# Reading a minibinder's interface with an ABM domain protein

The target is an ABM domain-containing protein from Actinomycetes, possibly just one domain of it. Its binding site consists of a helix face, the end of another helix, and the loops that follow them.

Target sequence: MTVGFVAFHYPGPEHFEEFVGRVRTACEFVRTRPACLTAECWVTADGEAVVTTGRFESAEALKAAFAAARDSGVITERDEREHRPREFFTLLSR

Starting minibinder, 91 residues: SLSVEETVEEVEKLVKELRGQDAVEAAKRFYREHDGEAEKQIKLMEKLLELNLVAAYFVALVFLRKLVEEGKYSKKKYEEYEKTYKELFVQ

Here is the predicted structure of the unmutated complex.
Amino acid sequence: MTVGFVAFHYPGPEHFEEFVGRVRTACEFVRTRPACLTAECWVTADGEAVVTTGRFESAEALKAAFAAARDSGVITERDEREHRPREFFTLLSR
Amino acid sequence: SLSVEETVEEVEKLVKELRGQDAVEAAKRFYREHDGEAEKQIKLMEKLLELNLVAAYFVALVFLRKLVEEGKYSKKKYEEYEKTYKELFVQ
């Protein structure tokens, strides 16, 4: 069953553009993973968050893609440039 | 600026330390510093493919795709490497 994801990152203002670049690179990596349908990088209109959205053919593929991204160091568990905790949501189609 | 060989060593070290983002930045620096020197840019990226490390292979594909878009690298050759990447690191 197709699943979606959305993630919010809250980098400090002095790190914002650098962090957008890092998130874009992470999206590029995720896009290469098996069963990835989409992965896109956004910023909120108020400029406070960097957001990723995407879809995978299955929850298993989503989990595996993010595990591979962490294992390569393209996505890190924590980043001191972020001043608020990340938020990550797995999404189900209605 | 660093040679091709020095950059390969830096990228290899970074990917083995699970610092994939820093490896991308190291390759990006070489790519920018060698603007107009496509042969050196290609040499670096093909050597990164040869490391047979998932993050190094990914880094190489990022920049080889840019070189295809610039008309400096074969789209067919790039697509063969992309296929190989999926076969090697999809498990």

One side of the target's site offers Arg22, Thr25, Ala26, Glu28, Phe29 and Thr32, followed by the loop residues Arg33 and Pro34. The other runs from Asp71 to Val74. The binder approaches mainly with helices 2, 4 and 5.

All structures and binding outcomes here are computed from modelled interfaces, not measured. Each variant is made from, and compared with, the best design so far, called the working design.

## The helix face around target Phe29

Q: Binder Ala55, on helix 4, only grazes target Ser72. Would A55F be preferred over the starting design?

A: Yes, it is predicted to bind far better, and it becomes the working design. Phe55 rests against target Phe29, Ser72 and Val74, although binder Gln21 loses contact with target Thr25. The ring probably fills a largely nonpolar space that a methyl group leaves empty.

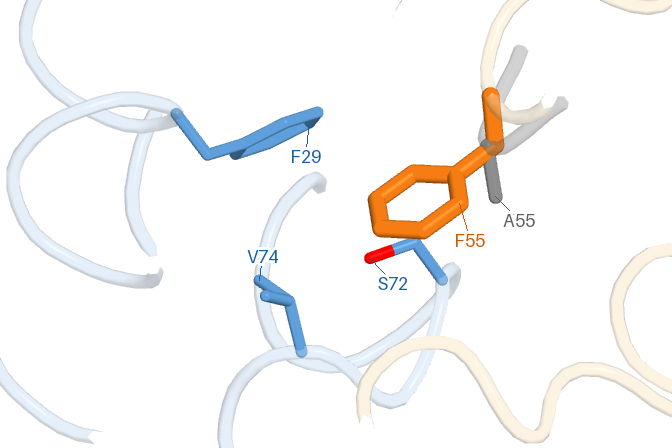
A55F with target Phe29, Ser72 and Val74; close-ups show the old side chain in gray, the new one in orange and target residues in blue. These views use one predicted model apiece and draw its polar contacts as dashes; the text follows the consensus of the predictions, so the two can differ.

Q: Binder Val24 touches target Thr25, binder Phe58 lies across target Thr25, Glu28, Phe29 and Thr32, and binder Phe89 brushes target Arg33. How would affinity compare after V24A/F58L/F89W?

A: Predicted affinity is much lower, so the working design stays. No reliable bound arrangement emerges. Shrinking two contact residues may weaken packing, but this variant cannot separate the three substitutions.

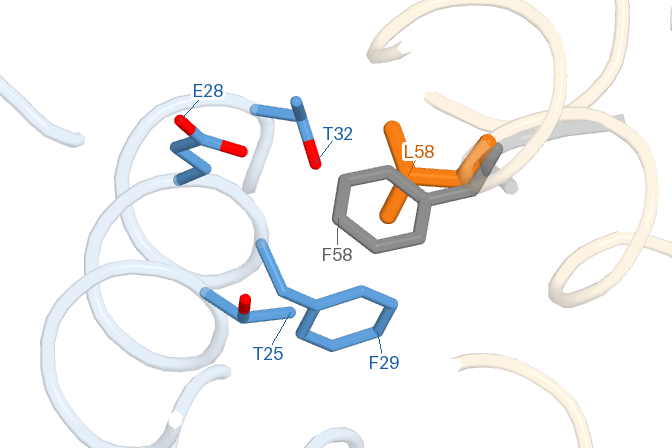
F58L, overlaid on the earlier pose, with target Thr25, Glu28, Phe29 and Thr32.

Q: What does F58R do to affinity, replacing the binder ring that spans target Thr25, Glu28, Phe29 and Thr32?

A: Computed affinity falls sharply, and Phe58 is kept. The variant cannot be placed with confidence. Arginine could in principle pair with target Glu28, but its flexible, charged side chain probably makes a poor cover for Phe29.

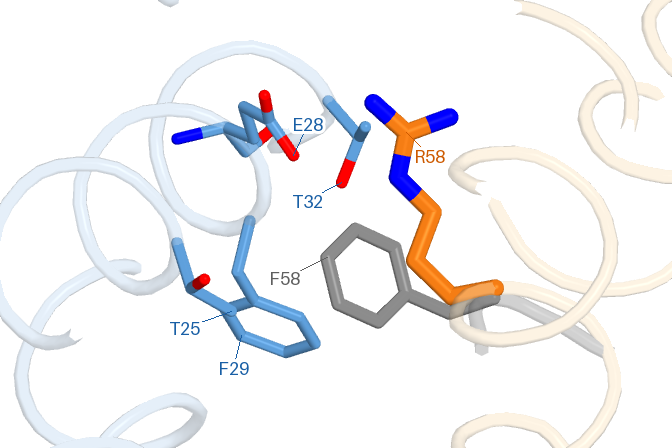
F58R, overlaid on the earlier pose, with target Thr25, Glu28, Phe29 and Thr32.

## The binder's tail and the loop before helix 2

Q: Gln91, the binder's last residue, makes no lasting target contact. Does Q91N improve binding?

A: No, predicted binding is neither better nor worse, and the substitution is not adopted. Asn91 also finds no steady partner, so shortening this amide probably matters little.

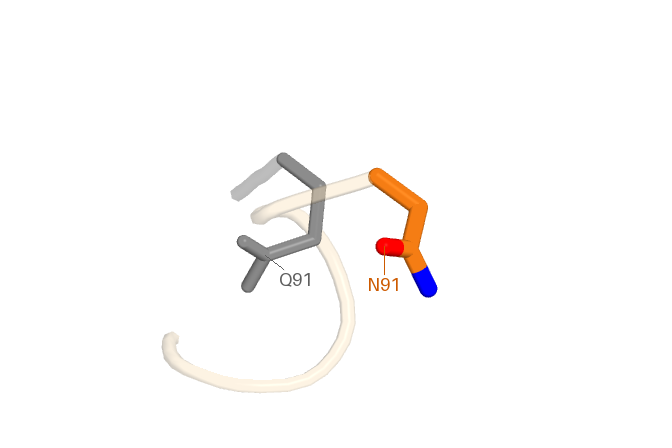
Q91N, with no target residue near enough to draw.

Q: Binder Leu18 sits in a loop, skimming target Asp71, Ser72 and Gly73. Would L18F be preferred over the working design?

A: No, neither is predicted to bind better, so Leu18 stays. The ring skims the same residues just as lightly, suggesting that extra nonpolar bulk finds little to grip here.

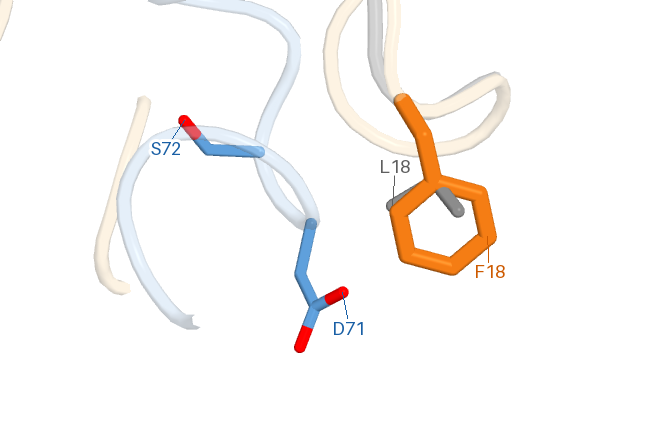
L18F with target Asp71 and Ser72.

## The surface from target Thr25 across to Val74

Q: Binder Phe55 contacts target Phe29, Ser72 and Val74. Imagine a version differing only by F55Q: how would its affinity compare?

A: Its modelled affinity is far lower, and Phe55 remains. Gln55 retains only the Ser72 contact, while binder Phe58 loses its packing against target Thr32 and binder Tyr85 its hydrogen bond to that residue. A polar amide apparently cannot replace the ring, and the disturbance seems to spread.

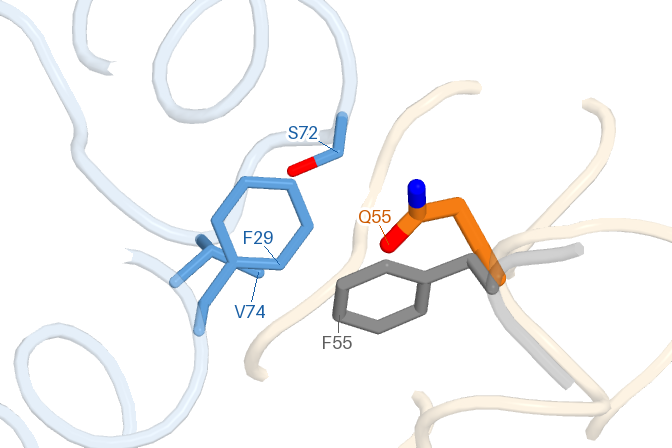
F55Q with target Phe29, Ser72 and Val74.

Q: Binder Val24, on helix 2, leans against target Thr25. What is the effect of V24F on affinity?

A: Predicted affinity increases, and Phe24 joins the working design. Its partner is still Thr25, so no new contact explains the gain. The larger side chain may cover that threonine more fully.

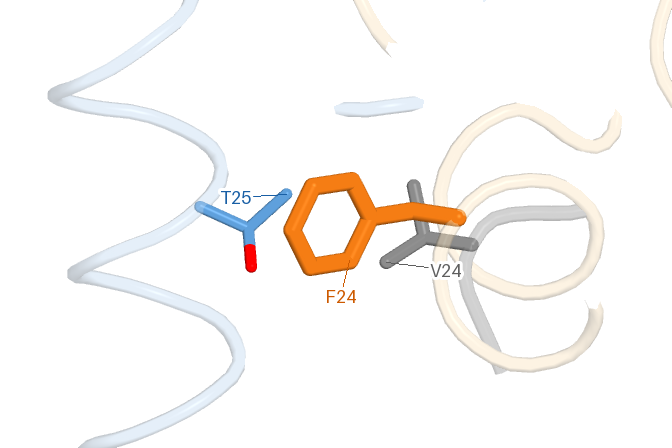
V24F with target Thr25.

Q: Does F55R improve binding, exchanging the binder ring that meets target Phe29, Ser72 and Val74 for arginine?

A: No, the prediction is a large regression, and the variant is dropped. It yields no dependable complex. Although target Asp71 is nearby, burying a charge beside Phe29 and Val74 is likely costly.

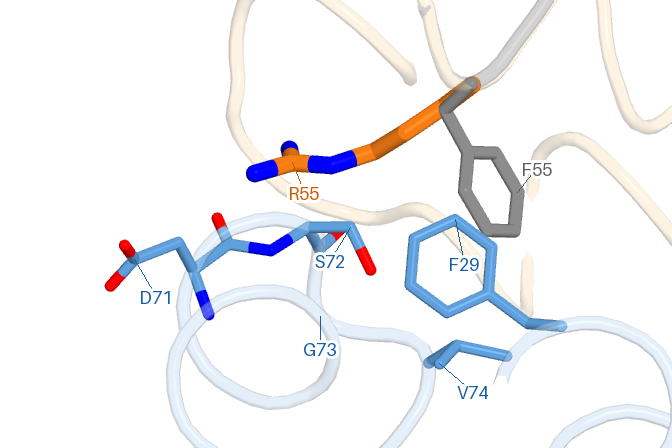
F55R, overlaid on the earlier pose, with target Phe29, Asp71, Ser72, Gly73 and Val74.

Q: Binder Phe58 now rests on target Glu28, Phe29 and Thr32. Would F58Y be preferred?

A: No, the working design is predicted to bind far better and is retained. The variant's placement is uncertain. Tyrosine adds only a hydroxyl, which suggests that the ring's tip lacks either room or a hydrogen-bond partner.

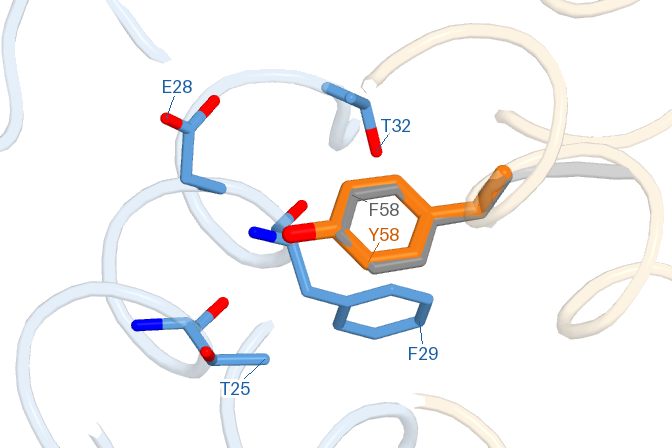
F58Y, overlaid on the earlier pose, with target Thr25, Glu28, Phe29 and Thr32.

Q: Suppose F58M replaces that same binder ring over target Glu28, Phe29 and Thr32. How would affinity compare?

A: Expected affinity is much lower, so Phe58 stays. Modelling gives no trustworthy binding geometry. Methionine is nonpolar but flexible, so the flat, rigid shape of phenylalanine probably matters as well as its hydrophobicity.

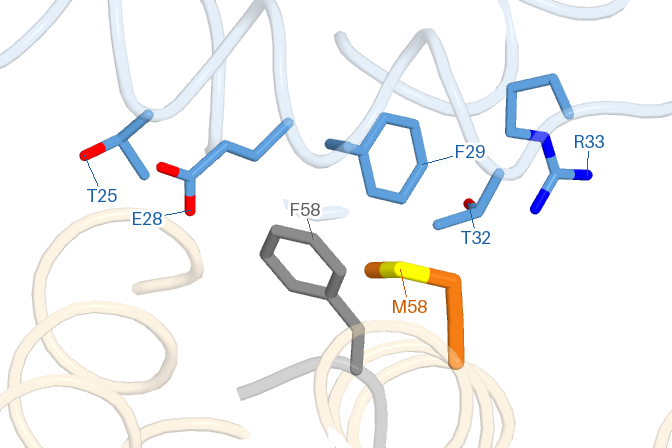
F58M with target Thr25, Glu28, Phe29, Thr32 and Arg33.

Q: Binder Phe24 covers target Thr25. How does F24N affect affinity?

A: Computed affinity drops steeply, and Phe24 is kept. No convincing bound structure is found. Asparagine is small and polar, and presumably gives up the nonpolar packing that both valine and phenylalanine provide.

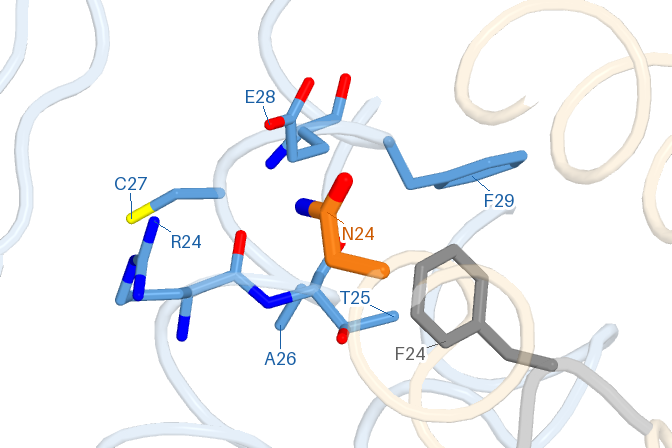
F24N, overlaid on the earlier pose, with target residues Arg24 through Phe29.

## Binder helices 4 and 5 and the tail

Q: Binder Val90, in the tail, lies against target Arg33 and Pro34. Is V90S an improvement?

A: No, modelled binding is about the same, and Val90 stays. Ser90 keeps the Pro34 contact but lets go of Arg33, so that bit of packing appears to contribute little.

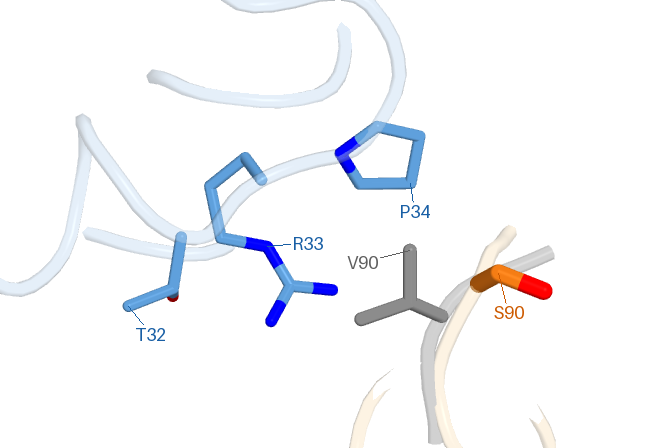
V90S with target Thr32, Arg33 and Pro34.

Q: Binder Tyr81, on helix 5, has no consistent target contact. Would Y81F be preferred?

A: No, the two are predicted to bind about equally, and Tyr81 remains. Phe81 does not engage the target either, so the lost hydroxyl likely has no role at the interface.

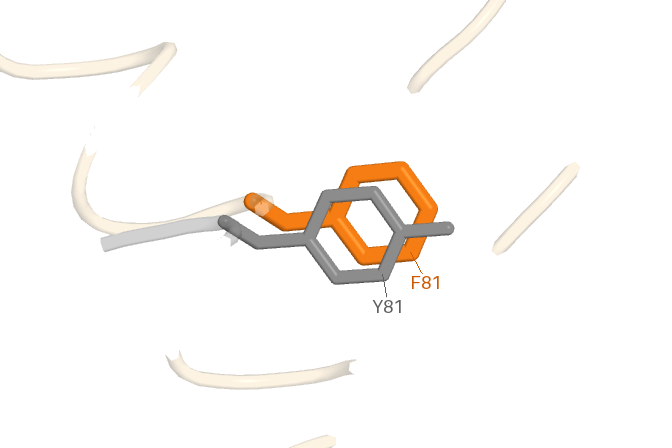
Y81F, with no target residue near enough to draw.

Q: Imagine F58L alone, changing the binder ring that contacts target Glu28, Phe29 and Thr32. How would affinity compare?

A: Predicted affinity is far lower, and the working design is unchanged. The variant has no well-defined docking position. Branched leucine probably cannot reproduce the ring's broad face. This substitution may well have hurt the earlier triple variant too, though that does not clear its companions.

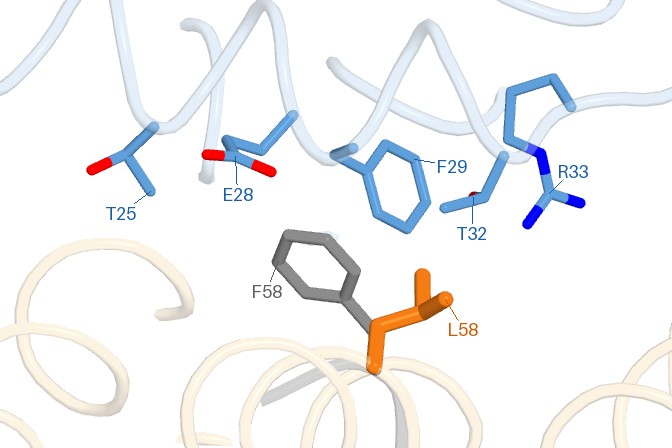
F58L, overlaid on the earlier pose, with target Thr25, Glu28, Phe29, Thr32 and Arg33.

## The start of binder helix 2 and the site's rim

Q: The backbone of binder Gly20 hydrogen-bonds to the backbone of target Ser72. What does G20Y do to affinity?

A: Modelled affinity decreases greatly, so Gly20 is retained. No credible complex results. Having no side chain probably lets glycine bring the backbones close, whereas tyrosine may crowd them apart or strain the local conformation.

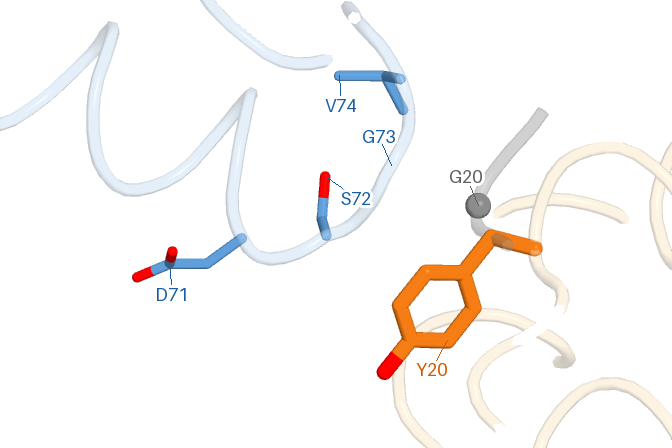
G20Y with target Asp71, Ser72, Gly73 and Val74.

Q: Binder Gln21 touches target Arg22 and Val74, hydrogen-bonds to their backbones, and pairs its own backbone with that of target Gly73. Binder Arg65 forms a salt bridge with target Glu28, and binder Val90 meets target Arg33 and Pro34. Does Q21L/R65N/V90N improve binding?

A: No, it is a predicted regression and is set aside. Leu21 packs against target Arg22, Thr25 and Val74 without the hydrogen bonds, and Asn65 loses the salt bridge. Asn90 touches target Pro34 and hydrogen-bonds to the backbone of Thr32. The polar contacts lost plausibly outweigh what is gained, but no single substitution can be blamed.

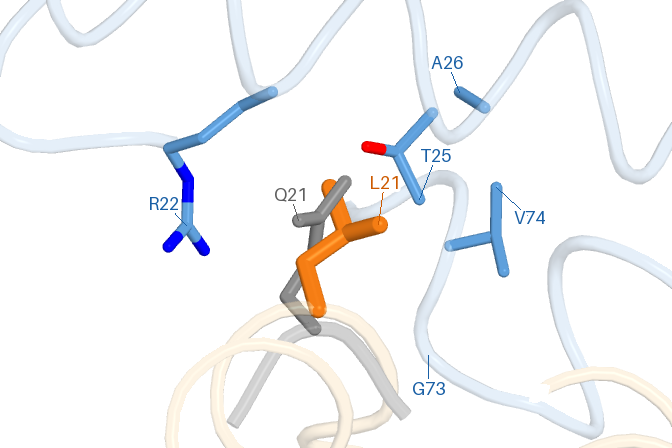
Q21L with target Arg22, Thr25, Ala26, Gly73 and Val74.

Q: Binder Leu18 lightly touches target Asp71, Ser72 and Gly73, while binder Val54 and Gln91 just reach target Arg33 and Pro34, respectively. Would L18K/V54E/Q91N be preferred?

A: Yes, it is predicted to bind better and becomes the working design. Lys18 forms a salt bridge with target Asp71, and Glu54 with target Arg33, while Asn91 still only brushes Pro34. Since Q91N alone made no clear difference earlier, charge pairing is the likely cause, though neither bridge is tested separately.

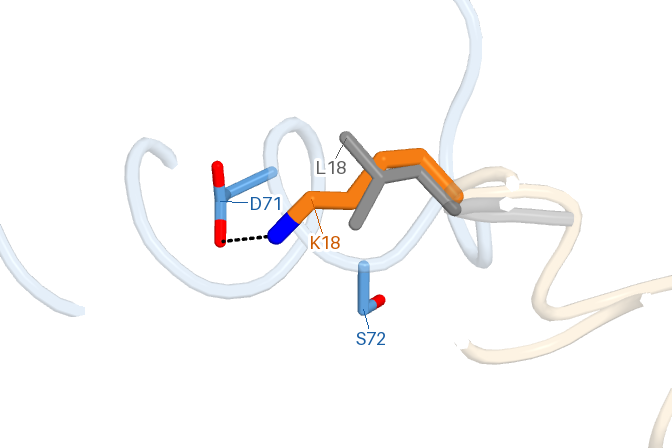
L18K with target Asp71 and Ser72.

Q: Binder Gly20 hydrogen-bonds to the target backbone at Ser72, and binder Gln21 does so at Arg22, Gly73 and Val74. Binder Phe55 sits against target Phe29, Ser72 and Val74. How would affinity compare after G20Q/Q21W/F55N?

A: Predicted affinity is much lower, and none of these substitutions is kept. Gln20 touches target Gly73 but lacks the Ser72 bond. Trp21 lies against target Arg22, Thr25 and Val74 and hydrogen-bonds to the backbones of Gly73 and Val74, while Asn55 reaches only Ser72.

Elsewhere, binder Phe58 leaves target Thr32, which binder Lys86 now touches. Binder Arg65 loses its bridge to target Glu28, and binder Glu25 approaches the like-charged target Glu18. The interface seems to shift. Earlier variants make positions 20 and 55 plausible causes, but the effects cannot be separated.

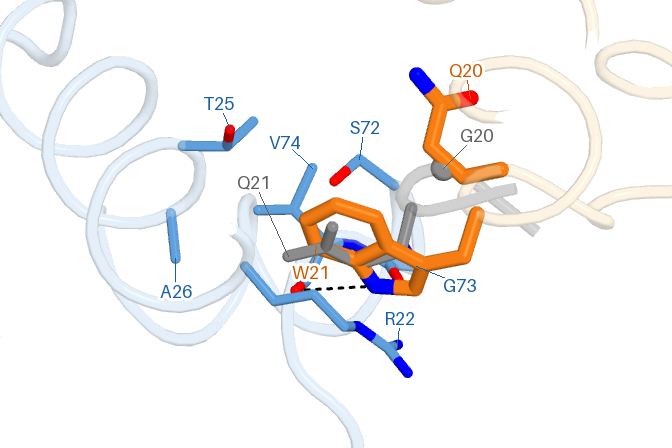
Q21W and G20Q with target Arg22, Thr25, Ala26, Ser72, Gly73 and Val74.

## The whole interface

The best design overall carries L18K/V24F/V54E/A55F/Q91N. It is predicted to bind far better than the starting design, and its interface is modelled with confidence.

Final sequence: SLSVEETVEEVEKLVKEKRGQDAFEAAKRFYREHDGEAEKQIKLMEKLLELNLEFAYFVALVFLRKLVEEGKYSKKKYEEYEKTYKELFVN

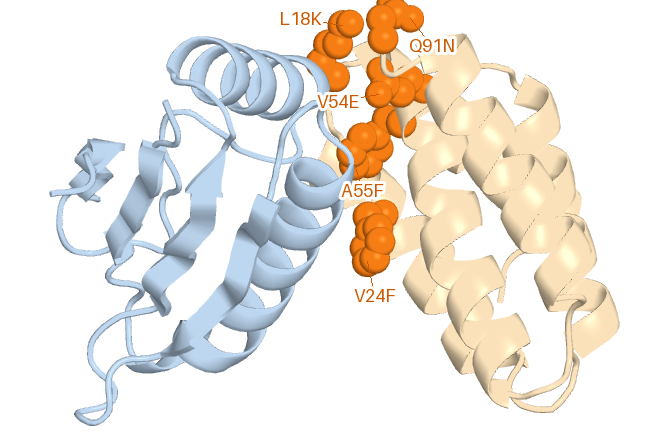
The final complex, with the target in pale blue, the binder in pale orange and side chains that differ from the start as orange spheres.

The predictions favor an aromatic center on the binder: Phe55 against target Phe29, Ser72 and Val74, Phe58 across target Glu28, Phe29 and Thr32, and Phe24 over target Thr25. Position 58 appears especially exacting, since even tyrosine, methionine and leucine fare much worse.

Beside this center, the favored design holds the target's backbone through binder Gly20 and Gln21, while binder Tyr85 touches target Thr32 and hydrogen-bonds to Arg33. Around the rim it matches charges, pairing binder Lys18, Glu54 and Arg65 with target Asp71, Arg33 and Glu28, respectively. Support for Gln21 and these pairs comes only from combined substitutions, and Tyr85 is never varied.

The single substitutions tried at binder positions 81, 90 and 91 make little predicted difference, as does extra nonpolar bulk at 18. What the predictions advise against is a bulky residue at 20, a small polar one at 24, a small, polar or charged one at 55, and giving up phenylalanine at 58.